Glutamate racemase is the bacterial enzyme that supplies D-glutamate for the cell wall. The site considered here is largely helical, with nonpolar side chains set among acidic and basic ones.

Target sequence: MKDPKAPIGVFDSGVGGLTVLKALRRLLPREEFLYFGDTARVPYGGKPLAMVRRFAWEIAGFLLRQGVKAIVVACNTASSAALPDLAEDLSVPVFGVVEPAARAARGFRKVGLIGTQATVESGAYPRYVDLAWAKACPLFVPLVEEGLWDDPVALLVARHYLEDAPKDLEALILGCTHYPFLKGAIGAVLPGVALLDSAELTAQEVARALEAEGLLNPEGRGRTFHLVTGDPEAYRALAERLGERVEAVRRVSLEEL

Starting nanobody: AVQLQASGGGFVQPGGSLRLSCAASGFPSNRGFMNWFRQAPGKEREFVSEIFLKVGDAYYADSVKGRFTISRDNSKNTVYLQMNSLRAEDTATYYCAKRGYDRRLNDLVYYWGQGTQVTVSS

This is the structural model for those sequences.
Amino acid sequence: MKDPKAPIGVFDSGVGGLTVLKALRRLLPREEFLYFGDTARVPYGGKPLAMVRRFAWEIAGFLLRQGVKAIVVACNTASSAALPDLAEDLSVPVFGVVEPAARAARGFRKVGLIGTQATVESGAYPRYVDLAWAKACPLFVPLVEEGLWDDPVALLVARHYLEDAPKDLEALILGCTHYPFLKGAIGAVLPGVALLDSAELTAQEVARALEAEGLLNPEGRGRTFHLVTGDPEAYRALAERLGERVEAVRRVSLEEL
Amino acid sequence: AVQLQASGGGFVQPGGSLRLSCAASGFPSNRGFMNWFRQAPGKEREFVSEIFLKVGDAYYADSVKGRFTISRDNSKNTVYLQMNSLRAEDTATYYCAKRGYDRRLNDLVYYWGQGTQVTVSS
Repeated sequence: MKDPKAPIGVFDSGVGGLTVLKALRRLLPREEFLYFGDTARVPYGGKPLAMVRRFAWEIAGFLLRQGVKAIVVACNTASSAALPDLAEDLSVPVFGVVEPAARAARGFRKVGLIGTQATVESGAYPRYVDLAWAKACPLFVPLVEEGLWDDPVALLVARHYLEDAPKDLEALILGCTHYPFLKGAIGAVLPGVALLDSAELTAQEVARALEAEGLLNPEGRGRTFHLVTGDPEAYRALAERLGERVEAVRRVSLEEL
Repeated sequence: AVQLQASGGGFVQPGGSLRLSCAASGFPSNRGFMNWFRQAPGKEREFVSEIFLKVGDAYYADSVKGRFTISRDNSKNTVYLQMNSLRAEDTATYYCAKRGYDRRLNDLVYYWGQGTQVTVSS
């Protein structure tokens, strides 16, 4: 039933999932990808979880119609809202970003979480790991999207959010796929704390699972096709600011979902 | 095979209330979404509300928010739509639906029940 030559579908509300895509392409350089950014409805982090869950079902249906062999929900908010439930009936493997990061965190006694408001409020991470501390950090995504992760303002914002973190924190889950850009600022405020990158950890799980199922494509050409629901040129400009070269992007109307 | 039976429609005066029911079979009772849609004569079918069965959280179209309440009883595999403060523009055939994976189509599709008529008229 499953075709190893088929692409891997990766979706996010916008550009944050490009961190997951980048990690996937590094680990799986011959795989073909369809990257879907729901840019007409971004941001997800401030929306009700019920709404985000509905969006995730719509996008998954679309990706299935494109013939993907696996779906990666590359958004912490969408993963928190939709998994594992979205995956339970589908014939293709579905991966999220919450469980891989939470599983890695079990190796530590005192674990914290930062994320969007929706992710923190969802309760998705406590299902897998006891959290000593959790904090919504809504300014982090805009900082990353403005290219300000190395600016002094990033350190000031990180200090603001992280100042009340427990002194004995051992690890911090970076519970948004944008946040790896801010590792420098976060690490400066929390020296010695292990920063658990949900994008990298998810990519590692996807790679291992597809290998175990015999779904890797050794004959692939490593191409990525970008699909967005909003303005393709605005998406390209933002993606390029984050270091992703987008040669081809197509608009998908919301009615196609 | 998924089967959905909607009931509870009728005639009601403006400002009145009705409660619709949708009994379902052919899928696990606590999985996925169930929905209400409606279609007035000459108009396209429109979304009314949905409920995520596992958790029970709900989402509503703006036109019905505050007046309609969707709920579920997973032990009976049934969802309900409590419609209060009904208006003439709520007149429509109301359909319940289930979004499910169709293996033949490799797609997440809606399975539809037969509709139940709601008429709001003085």

On the target, the site comprises helical residues from A50 to R65 and from D85 to D89, together with the loop residues L90 and S91. Numbering runs sequentially along each chain and follows no antibody scheme. All structures and outcomes here are computed, not measured. Each step alters the baseline, the best design so far.

The first step is L108→Y, in CDR3, and it is predicted to be strongly affinity-reducing. The leucine rests against target W57, A60, G61, L64 and L90, whereas the variant cannot be placed reliably. Tyrosine is probably too large or too polar for this hydrophobic patch.

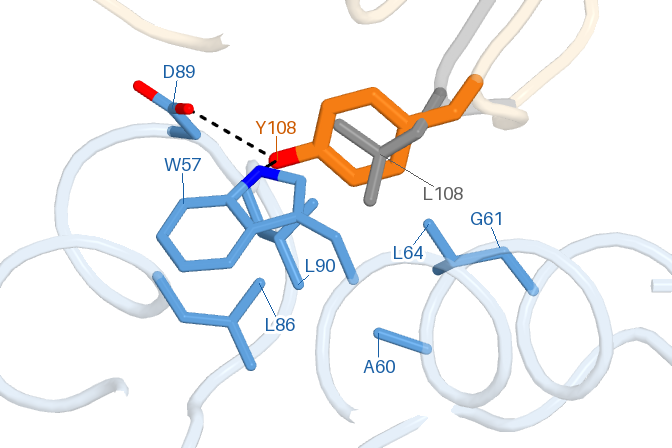
L108→Y, with the old side chain gray, the new one orange and target residues, including W57, L64 and L90, blue. Only one of the repeated predictions is pictured each time, with dashes for its possible hydrogen bonds; a bond that most other predictions lack is treated as absent in the text.

With F33→M in CDR1 and D57→V in CDR2, predicted binding weakens sharply. In the baseline, F33 lies against target R53 and W57, and D57 forms a salt bridge with R53. No dependable binding geometry emerges for the variant, and the loss cannot be divided between the substitutions.

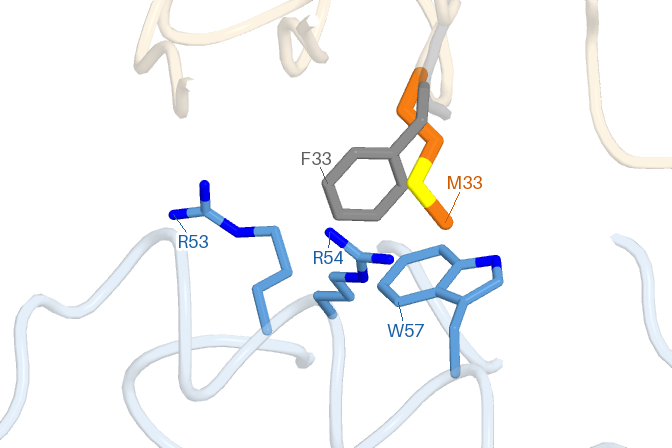
F33→M, laid onto the earlier design's pose, beside target R53, R54 and W57.

F33→V, paired with R103→F in CDR3, is expected to render the binder less potent at binding. Valine removes the ring that meets target R53 and W57, while R103 only grazes target S91. That makes position 33 the likelier cause, although the variant's placement is too uncertain to confirm it.

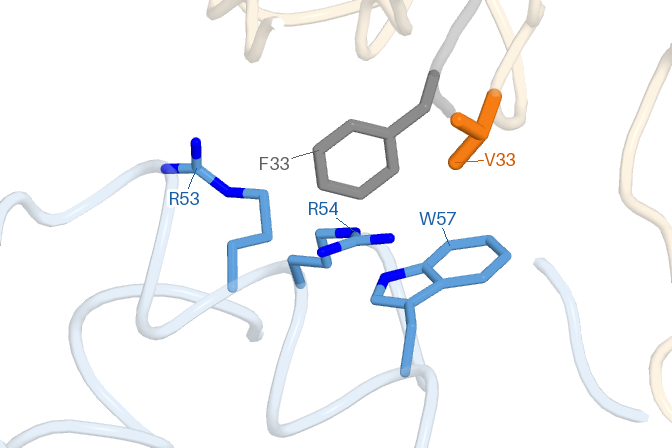
F33→V beside target R53, R54 and W57.

The binder with R99→Y, in CDR3, is predicted to bind far more avidly than the baseline. The arginine sits near the like charge of target R65; tyrosine instead leans on target R54, plausibly exchanging repulsion for packing. Elsewhere, binder K54 gains a salt bridge to target E88, and binder N106 trades its contacts with target L64 for a hydrogen bond to S91. This variant becomes the baseline.

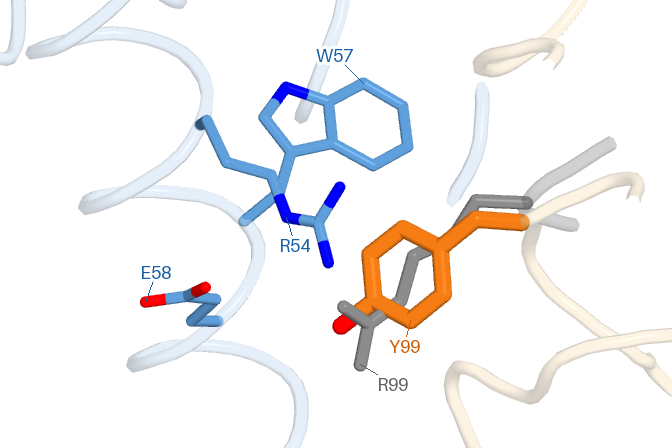
R99→Y among target R54, W57 and E58.

F33→V with the CDR3 substitution N106→F is computed to be strongly affinity-reducing. The pair removes both the ring lying on target R53 and W57 and the amide that hydrogen-bonds to target S91. Either loss could matter, and no trustworthy structure distinguishes them.

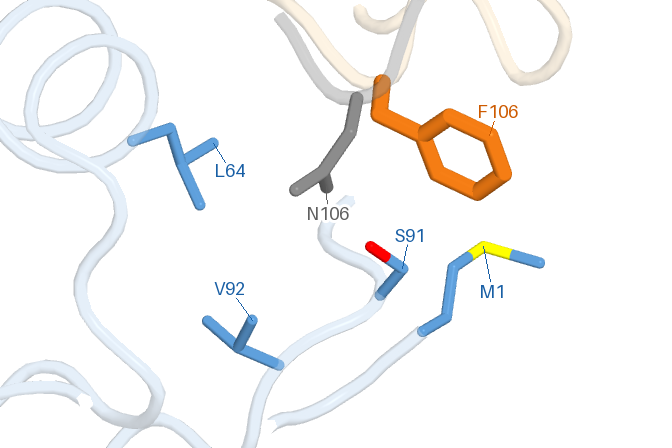
N106→F near target L64, S91 and V92.

With Y99→T, modelled binding weakens greatly, and the complex is poorly defined. Threonine, like tyrosine, is uncharged, but is probably too short to pack against target R54. Removing the positive charge therefore seems to be only part of what tyrosine offers.

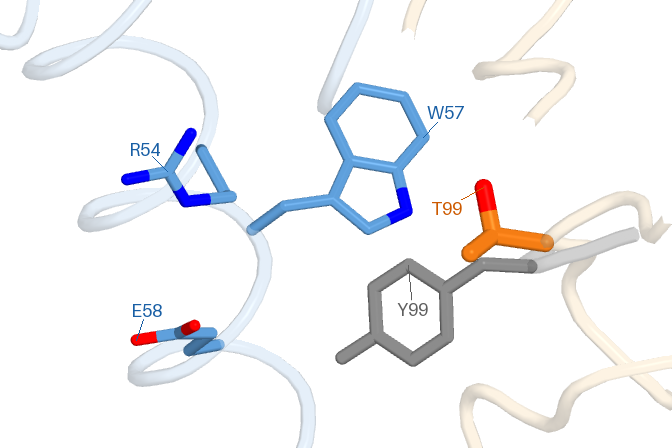
Y99→T among target R54, W57 and E58.

L108→F is predicted to leave the binder less potent. Leucine here touches target W57, A60 and G61; phenylalanine gives up A60 and reaches L86 and L90. Meanwhile, binder Y101 loses its packing against target L64 and S91, which suggests that the larger ring fits at a neighbour's expense.

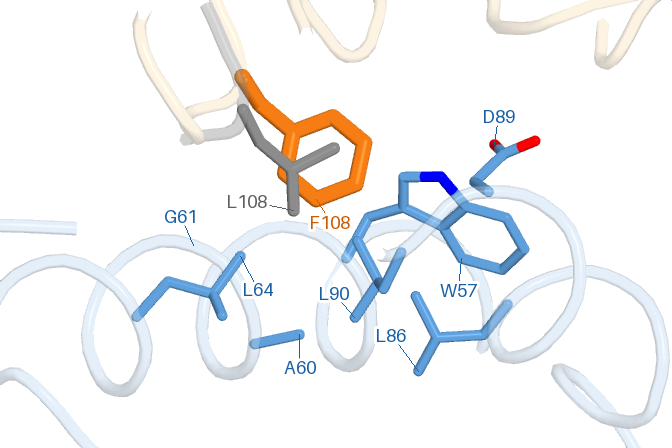
L108→F with target W57, A60, G61, L86 and L90.

A binder carrying R31→Y in CDR1 and F52→W in CDR2 is expected to bind far less avidly. In the baseline, R31 pairs with target D89, and F52 lies against target R53, W57 and D85. Lost charge or added bulk could be responsible, but the variant yields no credible arrangement to inspect.

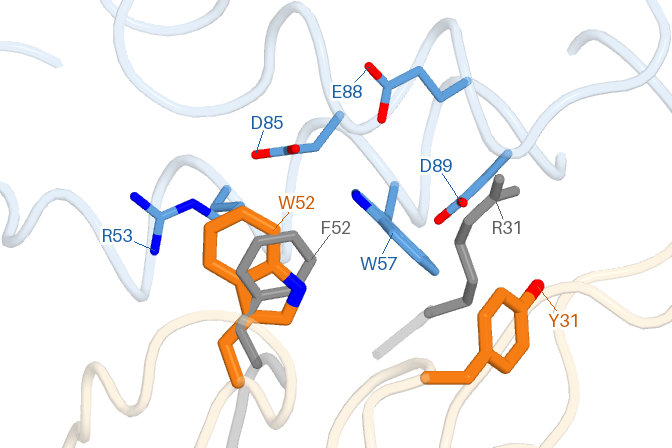
F52→W and R31→Y with target R53, W57, D85, E88 and D89.

Y110→D, in CDR3, is classed by prediction as affinity-reducing. Tyrosine hydrogen-bonds to target R54, which the aspartate scarcely reaches. A complementary charge apparently does little on so short a side chain.

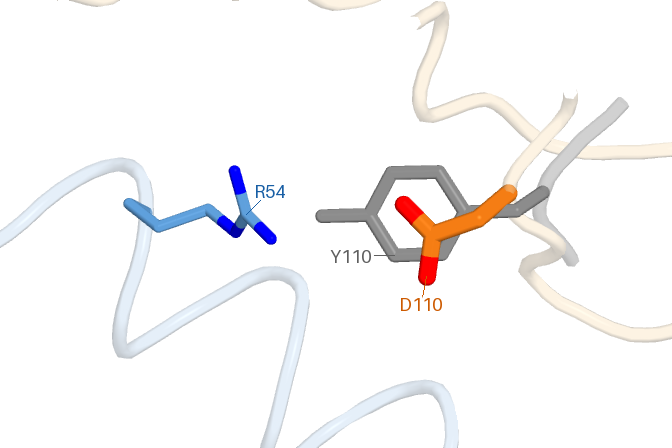
Y110→D beside target R54.

With Y101→S, also in CDR3, predicted binding falls steeply. Tyrosine spans target L64, D89, L90 and S91 and hydrogen-bonds to S91. Serine contacts only D89, bonding to its backbone, and this seems a poor replacement for the surface the ring covers.

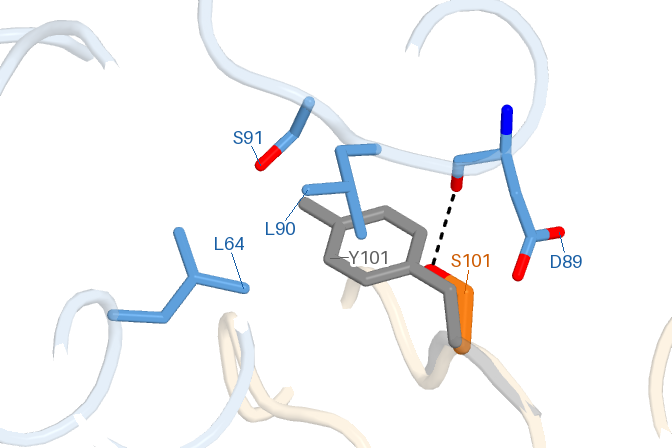
Y101→S with target L64, D89, L90 and S91.

D57→L is expected to make the binder much less potent. Leucine cannot form the aspartate's salt bridge to target R53, and the variant has no well-defined position on the target. Since the substitution comes alone, it points to the value of that charge pair.

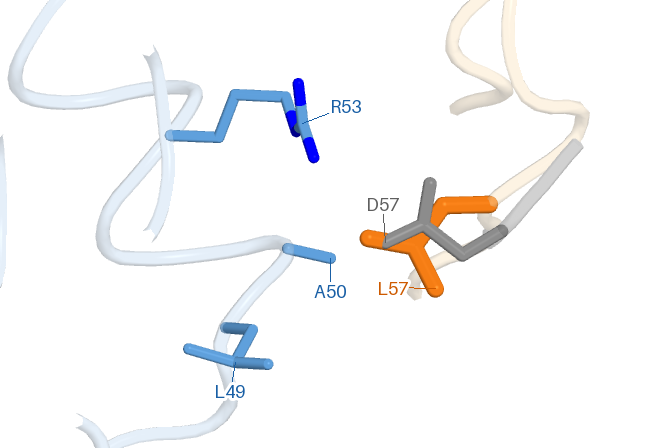
D57→L near target L49, A50 and R53.

The binder with V55→D, in CDR2, is predicted to bind about as avidly as the baseline. Valine only brushes target D85, while aspartate forms a salt bridge with target R53. The contacts do not explain why this brings no clear gain, and the substitution is not kept.

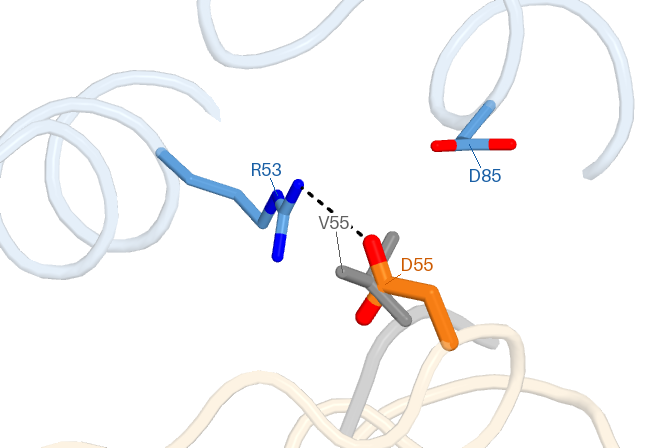
V55→D near target R53 and D85.

R31→K together with K54→R, in CDR2, is computed to be affinity-enhancing. Binder K31 preserves the salt bridge to target D89. The binder's new R54 keeps the packing and salt bridge with target D85 but loses the bridge to E88, and binder Y59 gains contact with target A50. These modest shifts do not clearly explain the gain or assign it to either substitution. Both enter the baseline.

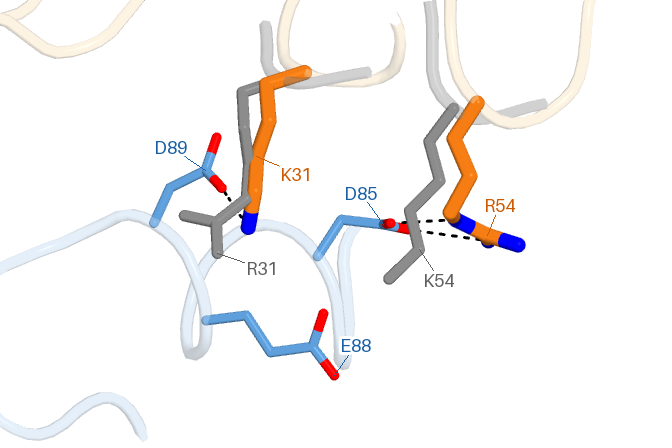
K54→R and R31→K with target D85, E88 and D89.

With L108→I, predicted binding improves. In this baseline, leucine contacts only target W57 and G61; isoleucine keeps these and adds A60 and L90. Its different branching seems to fit the patch without the bulk of phenylalanine or tyrosine. The substitution is carried forward.

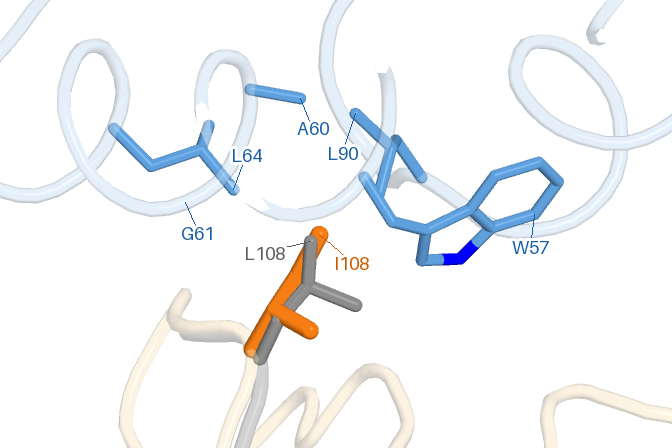
L108→I among target W57, A60, G61, L64 and L90.

D57→Y is predicted to render the binder far less potent. Tyrosine still lies against target R53, but the salt bridge is gone. As with leucine, a neutral side chain appears unable to stand in for the acid.

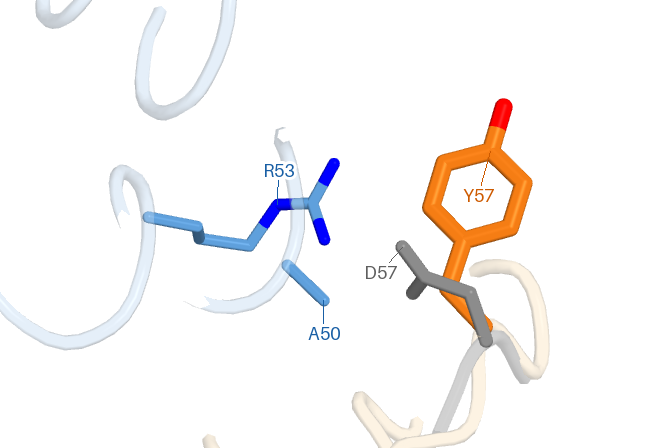
D57→Y beside target A50 and R53.

The binder with F33→M alone is expected to bind less avidly. Phenylalanine touches target R53, R54 and W57, while methionine retains only W57. Binder F52 also loses contact with target D85, although binder R54 gains a salt bridge to target E88. A flat ring probably covers this surface better than a flexible chain.

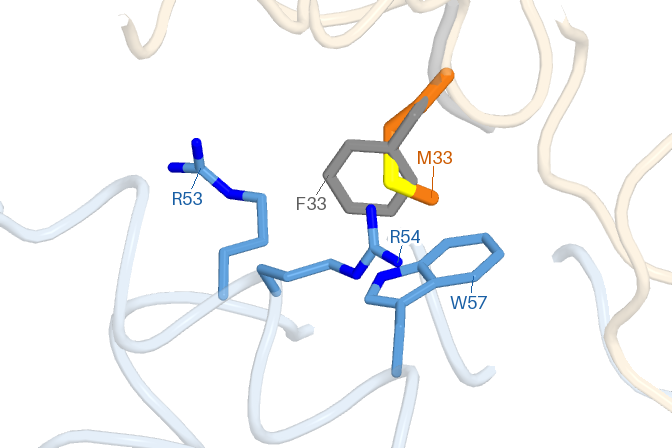
F33→M beside target R53, R54 and W57.

F52→E with D57→L is predicted to be strongly affinity-reducing. Glutamate forms a salt bridge with target R53, but gives up the ring's packing on W57 and D85 and brings a like charge near D85. Leucine abandons the aspartate's bridge to R53 and touches target L49 and A50, while binder K31 gains a bridge to target E88. The new contacts apparently fail to compensate, though the glutamate's own effect is not isolated.

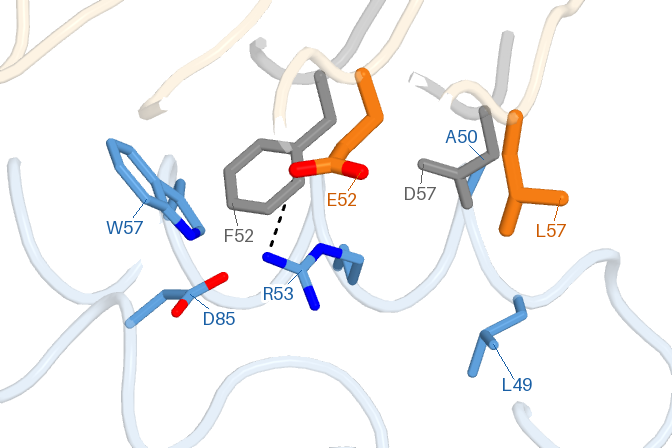
F52→E and D57→L with target L49, A50, R53, W57 and D85.

The best design overall carries R31→K, K54→R, R99→Y and L108→I. Its interface is modelled with confidence, and its predicted binding is far better than that of the starting nanobody.

Final sequence: AVQLQASGGGFVQPGGSLRLSCAASGFPSNKGFMNWFRQAPGKEREFVSEIFLRVGDAYYADSVKGRFTISRDNSKNTVYLQMNSLRAEDTATYYCAKYGYDRRLNDIVYYWGQGTQVTVSS

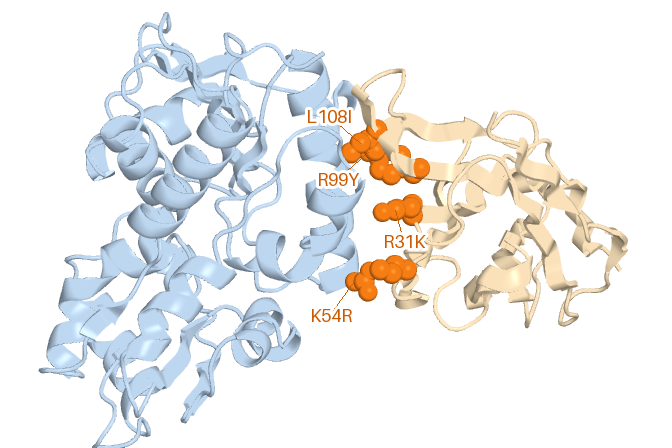
The whole final complex, with the target pale blue, the binder pale orange and the side chains that differ from the start as orange spheres.

The predictions favor a binder that combines close nonpolar packing with well-placed charges. Position 108 suits a branched aliphatic residue, isoleucine best among those tried, against target W57, A60, G61 and L90. Aromatic rings are preferred at 33, over target R53, R54 and W57; at 99, against target R54; and at 101, across target L64, L90 and S91. Tyrosine at 110 supplies a hydrogen bond to target R54. Phenylalanine remains at 52, although its alternatives appear only in paired substitutions.

Among the charges, the predictions most clearly favor aspartate at 57, opposite target R53. Lysine at 31 and arginine at 54 are favored as a pair, facing target D89 and D85. Binder E50 and D107 form salt bridges with target R54 and R65, respectively, but their importance is untested. The changes to avoid, by these predictions, are an aromatic ring at 108, arginine at 99 near target R65, a neutral residue at 57, and smaller side chains in place of the rings at 33, 99, 101 and 110.